The target was a type II toxin-antitoxin system HicA family toxin from Anaerococcus.

Target sequence: MGNKVVKIIDKMRRQPNSISPDDAEKVLLELGFEPRTPRGSHKRFKRKSDGRWFTLVISKNPIKKYLVDEILDVVDES

Starting nanobody (VHH) binder, numbered sequentially along the chain: QVQLVESGGGLVQAGGSLRLSCAASGSSSSFGAMGWYRQAPGKQRELVAAIISTGAIGYADSVKGRFTLSRDNAKNTVYLQMNSLKPEDTAVYYCNVGSRGEYWGQGTQVTVSS

A model of the two together, with the target as the first chain:
Amino acid sequence: MGNKVVKIIDKMRRQPNSISPDDAEKVLLELGFEPRTPRGSHKRFKRKSDGRWFTLVISKNPIKKYLVDEILDVVDES
Amino acid sequence: QVQLVESGGGLVQAGGSLRLSCAASGSSSSFGAMGWYRQAPGKQRELVAAIISTGAIGYADSVKGRFTLSRDNAKNTVYLQMNSLKPEDTAVYYCNVGSRGEYWGQGTQVTVSS
Repeated sequence: MGNKVVKIIDKMRRQPNSISPDDAEKVLLELGFEPRTPRGSHKRFKRKSDGRWFTLVISKNPIKKYLVDEILDVVDES
Repeated sequence: QVQLVESGGGLVQAGGSLRLSCAASGSSSSFGAMGWYRQAPGKQRELVAAIISTGAIGYADSVKGRFTLSRDNAKNTVYLQMNSLKPEDTAVYYCNVGSRGEYWGQGTQVTVSS
């Protein structure tokens, strides 16, 4: 896991209301999620290793806290 | 209840080294994310180094190559080895622990004289 992604995860822990959609995507990619066909304000990701889906709502910047919390849950499960 | 014991700060000449320690104890099972932050007078608190729950380690660009974060899981202790210290490293260094960054130490002063 790269230095930049670790710093984004640290920011998610401390400032969960200040995370951009682009930074959230960087973390999802590092966790092994791959983007799928987008639908409007929703960007979907699938992780082949376990078949897990994640849906990122990208219409708001910063993203909603619940999405940050869900990403952190995936990180903590790893 | 989680207790954090920070140690290792002090006064050192530029080019010197210090090693900070932060020992975490208590009933929490969430010691997998640990890190060091610093705050210089008139500045905002900034990340120095963190180890996240996966075991991956990240560093601020200003300290990369000079500072090394390590962890002793048996003691729930994180260490920050600070080499090639510069006056701009002068700050209060805080330990931060928890999966959501919920526990902060009281801080230890590091002063690097030129």

All structures and binding effects described here were inferred by computation rather than observed.

The sequence containing I52T was predicted to bind the target more loosely than the starting sequence. In the binder's CDR2 loop, Ile52 had rested against target Met1, Val6 and Ile9, whereas threonine hardly reached them. A smaller, more polar side chain probably covered this hydrophobic patch less well.

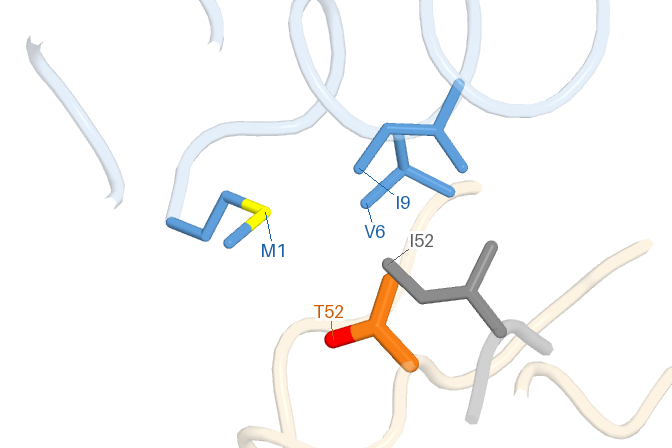
The I52T change is shown with the old side chain in gray, the new one in orange and target Met1, Val6 and Ile9 in blue. These views use one predicted model apiece and draw its polar contacts as dashes; the text counts only contacts that most of the models share.

When the binder was modified through V97G, its predicted affinity held about steady. Val97 in CDR3 had only grazed target Arg13, and glycine made no lasting contact. Contacts elsewhere were both gained and lost, perhaps offsetting one another, and the starting design remained the parent sequence.

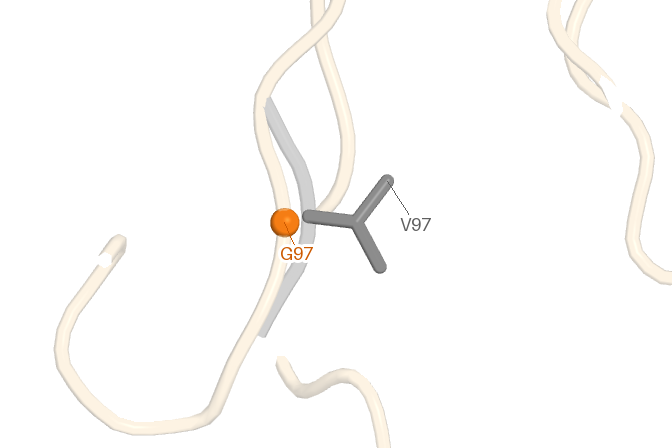
The V97G change is shown with the old binder laid onto the new pose and no target residue near enough to draw.

For the I52Y mutant, binding was expected to decrease relative to the parent sequence. Tyrosine stayed against target Val6 and Ile9 but exchanged Met1 for Val75, and binder Ala33 lost contact with target Arg13. Together with the threonine result, this suggested that the site depended on shape as well as hydrophobicity.

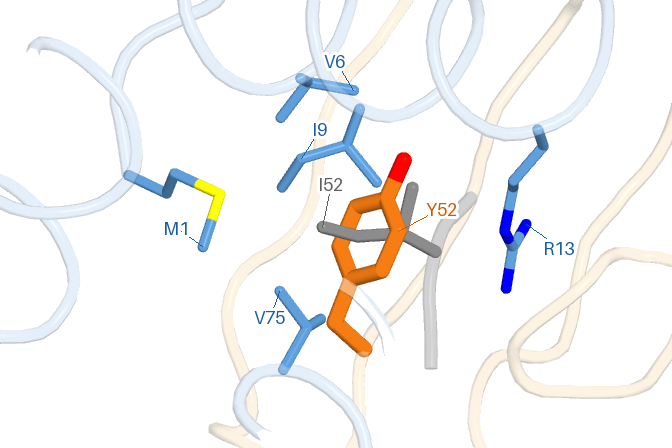
The I52Y change is shown with target Met1, Val6, Ile9, Arg13 and Val75.

The S99N change produced tighter predicted binding. Ser99 in CDR3 had made marginal contact with target Arg13 and Asp76, while the longer asparagine settled against Asp76. Framework Tyr37 also gained a hydrogen bond to target Arg13, although binder Arg100 lost its salt bridge to target Asp69. A neutral amide plausibly suited this charged surface, and the mutant became the parent sequence.

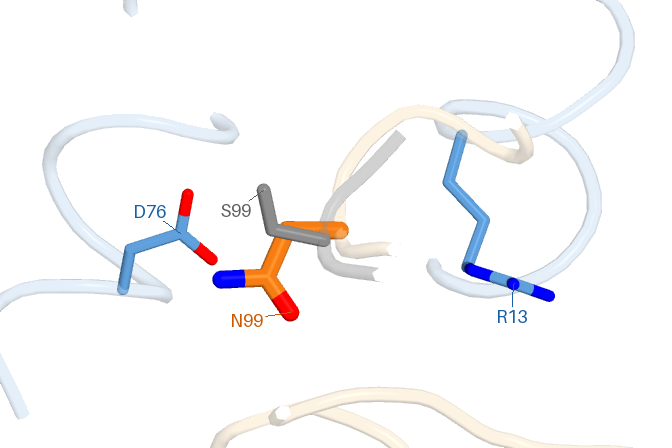
The S99N change is shown with target Arg13 and Asp76.

The sequence containing R100H bound more loosely than the parent sequence in the predictions. Arg100 in CDR3 had formed salt bridges with target Asp73 and Asp76 while lying against Leu72. Histidine touched target Asp69 and Leu72 and hydrogen-bonded to Asp73, but the salt bridges were gone. Being shorter and mostly uncharged, it was probably a poorer partner for this acidic helix.

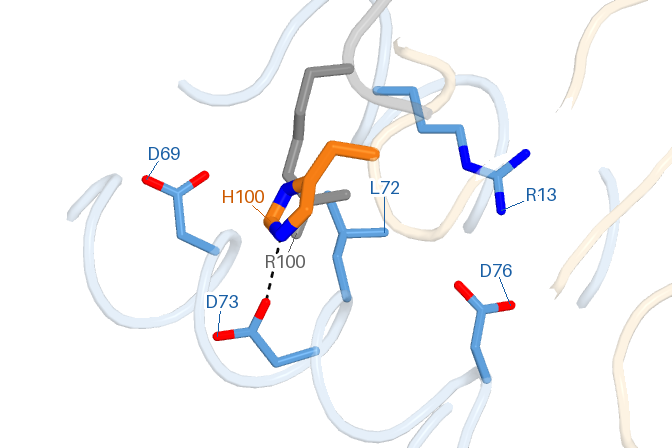
The R100H change is shown with target Arg13, Asp69, Leu72, Asp73 and Asp76.

With the binder modified through A56I, its computed affinity fell. Ala56 in CDR2 had touched target Met1, whereas isoleucine reached Gly2, Val6 and Glu30. Meanwhile, binder Ala33 lost its contact with target Arg13, and binder Tyr37 its hydrogen bond to that residue. The added bulk may have disturbed the fit nearby, despite new hydrogen bonds elsewhere.

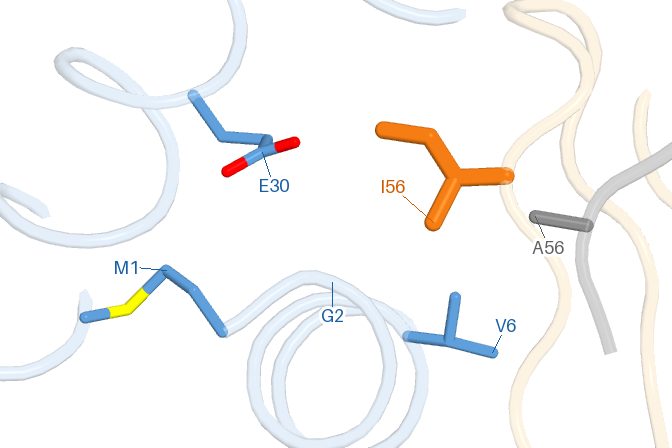
The A56I change is shown with target Met1, Gly2, Val6 and Glu30.

Once N99L was introduced, binding was expected to decrease sharply relative to the parent sequence. Leucine lay against target Asp76 as asparagine had, but offered the carboxylate no polar group. Binder Tyr37 also lost its packing against target Asp10 and its hydrogen bond to Arg13, and binder Arg45 approached the similarly charged target Arg14. Any of these effects could have contributed.

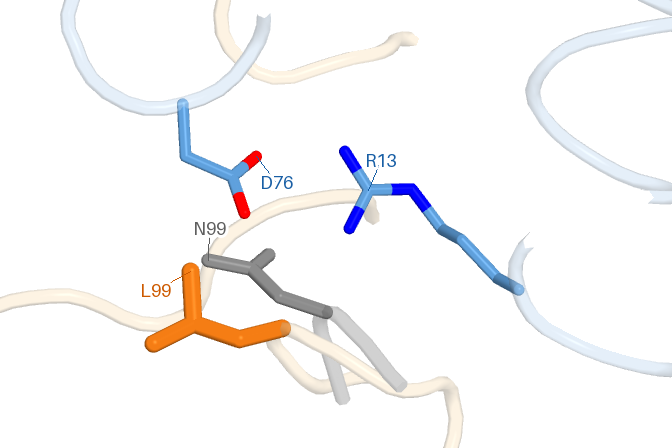
The N99L change is shown with target Arg13 and Asp76.

What I52P produced was much weaker predicted binding. In the parent sequence, Ile52 contacted target Val6 and Ile9, but the mutant could not be placed reliably on the target, leaving no contacts to interpret. Proline restricts the backbone and lacks an amide hydrogen, so it may have distorted CDR2.

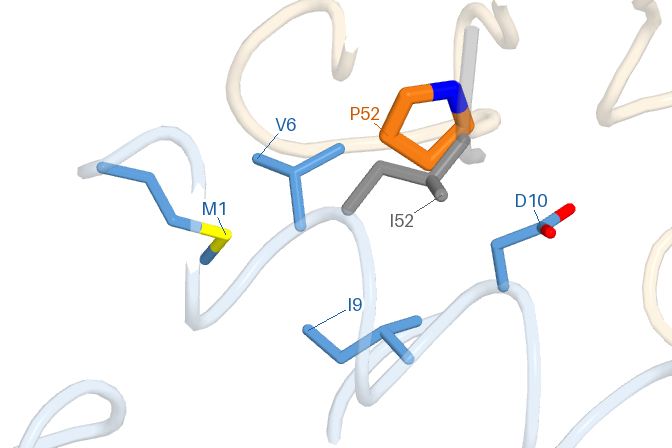
The I52P mutant is laid onto the earlier design's pose, with target Met1, Val6, Ile9 and Asp10.

The sequence containing G98A was predicted to bind more tightly. Gly98 in CDR3 had made a backbone hydrogen bond to target Arg13, whereas alanine sat against Asp76 in a shifted pose. Binder Ser30 and Thr54 gained hydrogen bonds to target Ser78 and Glu30, respectively, while those from binder Tyr37 to target Arg13 and from binder Ser53 to target Asp76 disappeared. The benefit may have come from the repositioning as much as from the methyl group's own contact. G98A was carried forward alongside S99N.

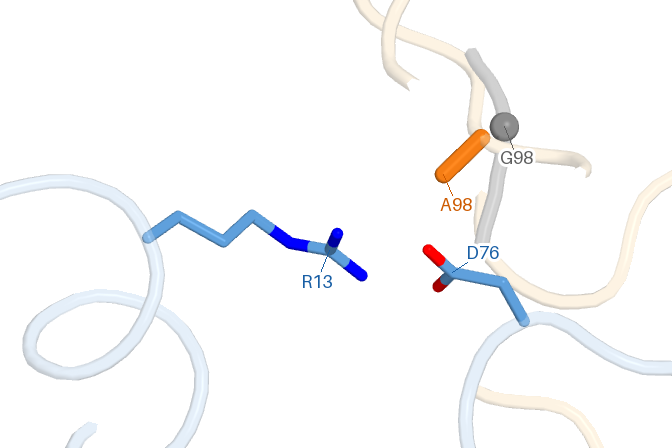
The G98A change is shown with the old binder laid onto the new pose, beside target Arg13 and Asp76.

After the binder was altered through G32Q, its modelled affinity fell below that of the new parent sequence. Gly32 in CDR1 had shared a backbone-to-backbone hydrogen bond with target Asp76. Glutamine instead leaned on target Ser78, which lost its hydrogen bond to binder Ser30. A side chain here probably hindered the close approach of the main chains.

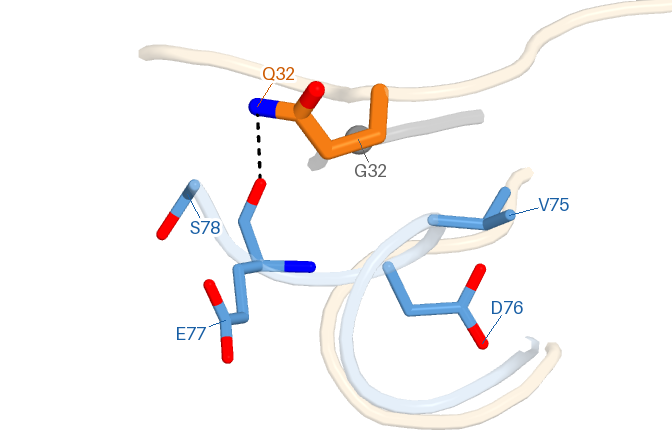
The G32Q change is shown with target Val75, Asp76, Glu77 and Ser78.

For the N99D mutant, binding was expected to stay roughly level with the parent sequence. In the shifted pose, binder Asn99 only brushed target Asp76, and aspartate did the same. That separation might explain why a negative charge was tolerated near an acidic residue. The change was not retained.

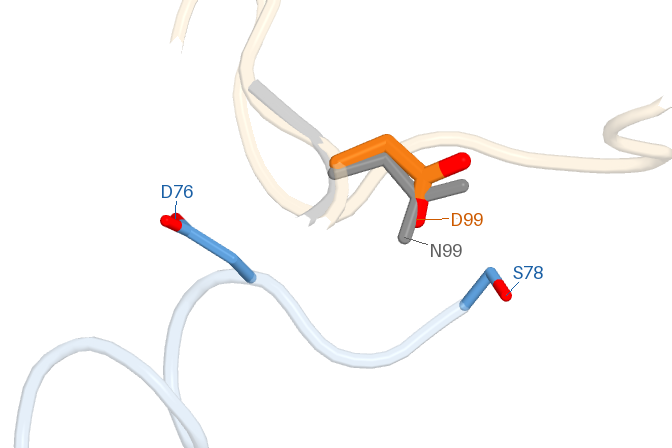
The N99D change is shown with target Asp76 and Ser78.

The G58S change resulted in weaker predicted binding. Gly58 in CDR2 had scarcely met target Asn3 and Val6, whereas serine pressed against Asn3, Val6 and Lys7 and hydrogen-bonded to the Asn3 backbone. Binder Ser53 lost a hydrogen bond to the backbone of target Val75, but that had also happened without penalty in N99D. The contacts therefore did not explain the decline.

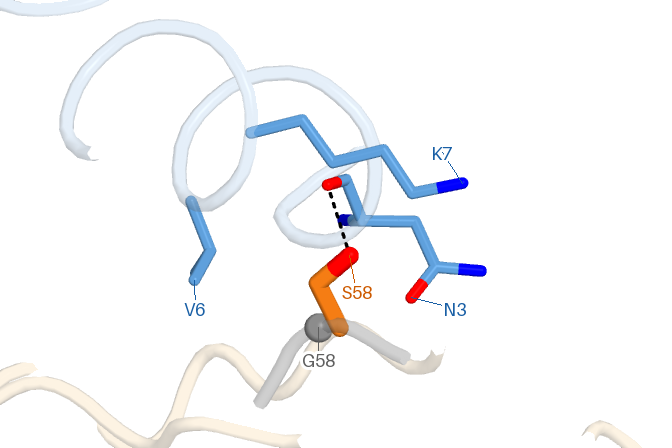
The G58S change is shown with target Asn3, Val6 and Lys7.

The sequence containing Y59E was computed to bind about as tightly as the parent sequence. Binder Tyr59 had used its backbone to hydrogen-bond to target Asn3 and Lys7, and glutamate preserved the bond to Lys7. Side-chain identity probably mattered little where the main chain made the contacts, and tyrosine was kept.

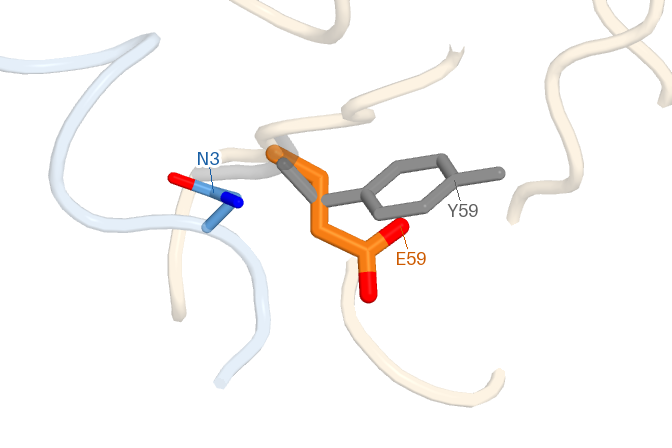
The Y59E change is shown with target Asn3.

When the binder was modified through A33W, its predicted affinity rose. Ala33 in CDR1 had been only just within reach of target Arg13 and Asp76, whereas tryptophan spread across Val6, Ile9, Asp10 and Arg13. The broad indole ring probably filled space along this helix, covering hydrophobic residues and the aliphatic parts of charged ones. Although some contacts elsewhere were lost, A33W joined G98A and S99N in the parent sequence.

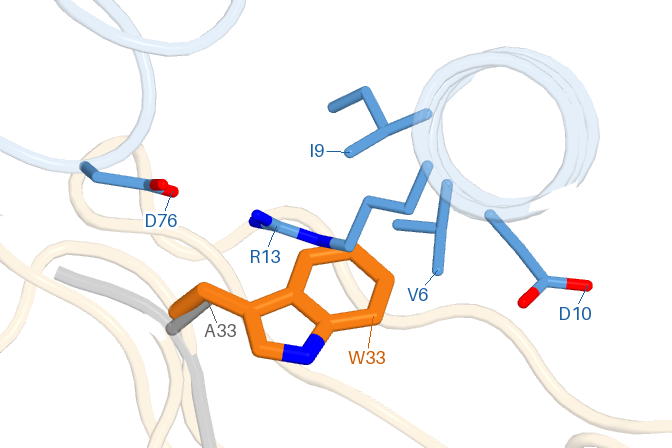
The A33W change is shown with target Val6, Ile9, Asp10, Arg13 and Asp76.

Once A56S was introduced, binding was expected to remain about level with the parent sequence. Serine preserved alanine's contact with target Gly2 and added a hydrogen bond to Glu30. That bond may only have repaid the cost of displacing water from the polar groups. Unlike isoleucine earlier, the small serine was tolerated, but it was not carried forward.

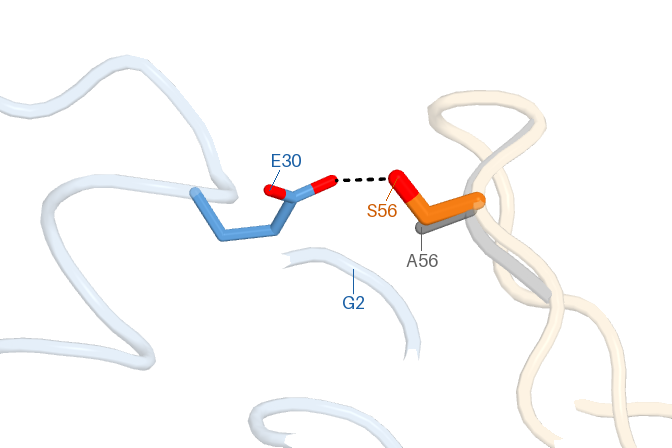
The A56S change is shown with target Gly2 and Glu30.

What G32V produced was far weaker computed binding. Valine lodged against target Asp76 and Ser78 in place of glycine's main-chain hydrogen bond to Asp76, and binder Ala98 lost its own contact with that aspartate. As with glutamine, a side chain appeared to obstruct the backbone pairing, and valine's branching close to the main chain may have made it harder still to accommodate.

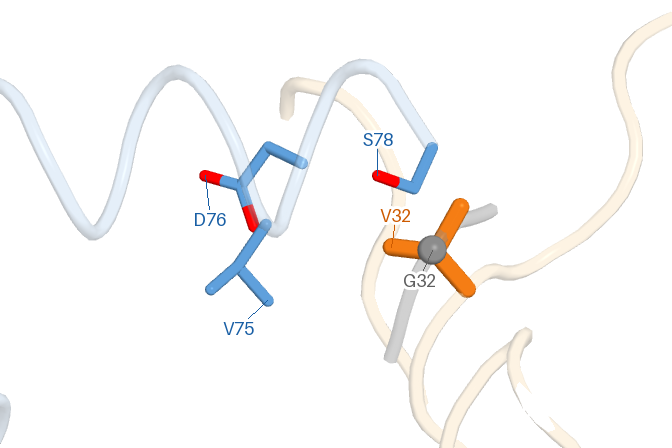
The G32V change is shown with target Val75, Asp76 and Ser78.

The sequence containing the reversion A98G was predicted to bind much more loosely than the parent sequence. Without its methyl group, binder residue 98 left target Asp76 and only skimmed Arg13, and the backbone bond between binder Gly32 and target Asp76 was lost. New contacts from binder Ile52 and Asn99 did not compensate, suggesting that Ala98 helped seat both CDR1 and CDR3 against the target.

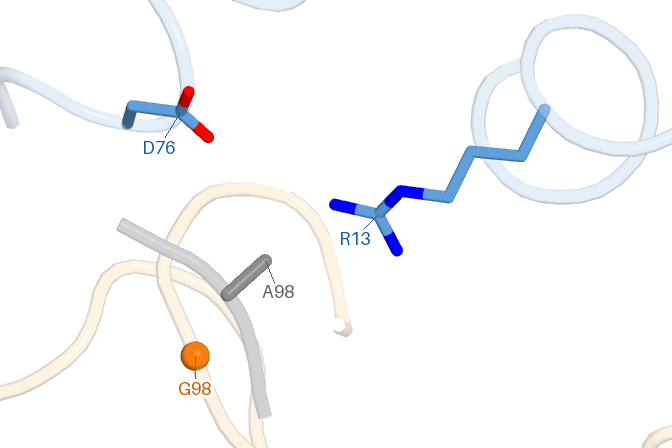
The A98G change is shown with target Arg13 and Asp76.

The best design overall combined A33W, G98A and S99N. It was predicted to bind far better than the starting nanobody, and its interface was modelled with confidence.

Final sequence: QVQLVESGGGLVQAGGSLRLSCAASGSSSSFGWMGWYRQAPGKQRELVAAIISTGAIGYADSVKGRFTLSRDNAKNTVYLQMNSLKPEDTAVYYCNVANRGEYWGQGTQVTVSS

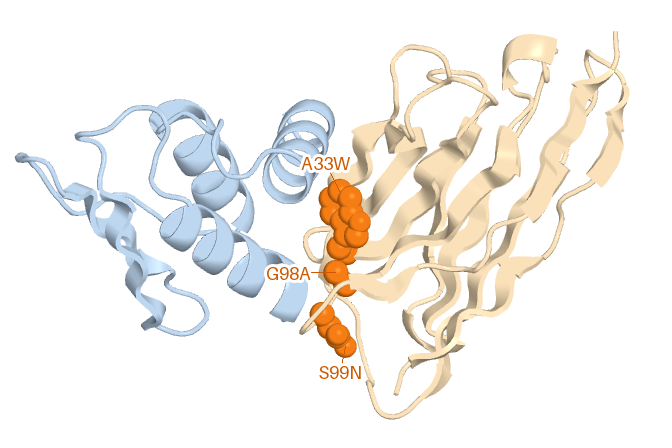
The whole final complex is shown with the target in pale blue, the binder in pale orange and the side chains changed by A33W, G98A and S99N as orange spheres.

Taken together, the predictions favored a binder that covered target Val6, Ile9, Asp10 and Arg13 with a large aromatic side chain at position 33, supported by isoleucine at position 52. Around target Asp76, they favored glycine at binder position 32 for backbone pairing, alanine at 98 for close packing and a polar residue at 99, where asparagine improved on serine and aspartate was later tolerated. Arginine was preferred to histidine at binder position 100, although its salt bridges were absent from the final interface.

The favored design also met the target's charges with polar or oppositely charged partners. Binder Tyr37 hydrogen-bonded to target Asp10 and Arg14, binder Asp61 and Glu102 formed salt bridges with target Lys7 and Arg14, respectively, and binder Thr54 hydrogen-bonded to target Glu30, though none of these binder positions was varied. The predictions argued against glutamine or valine at binder position 32, threonine, tyrosine or proline at 52, a bulky residue at 56, serine at 58, glycine at 98 and leucine at 99.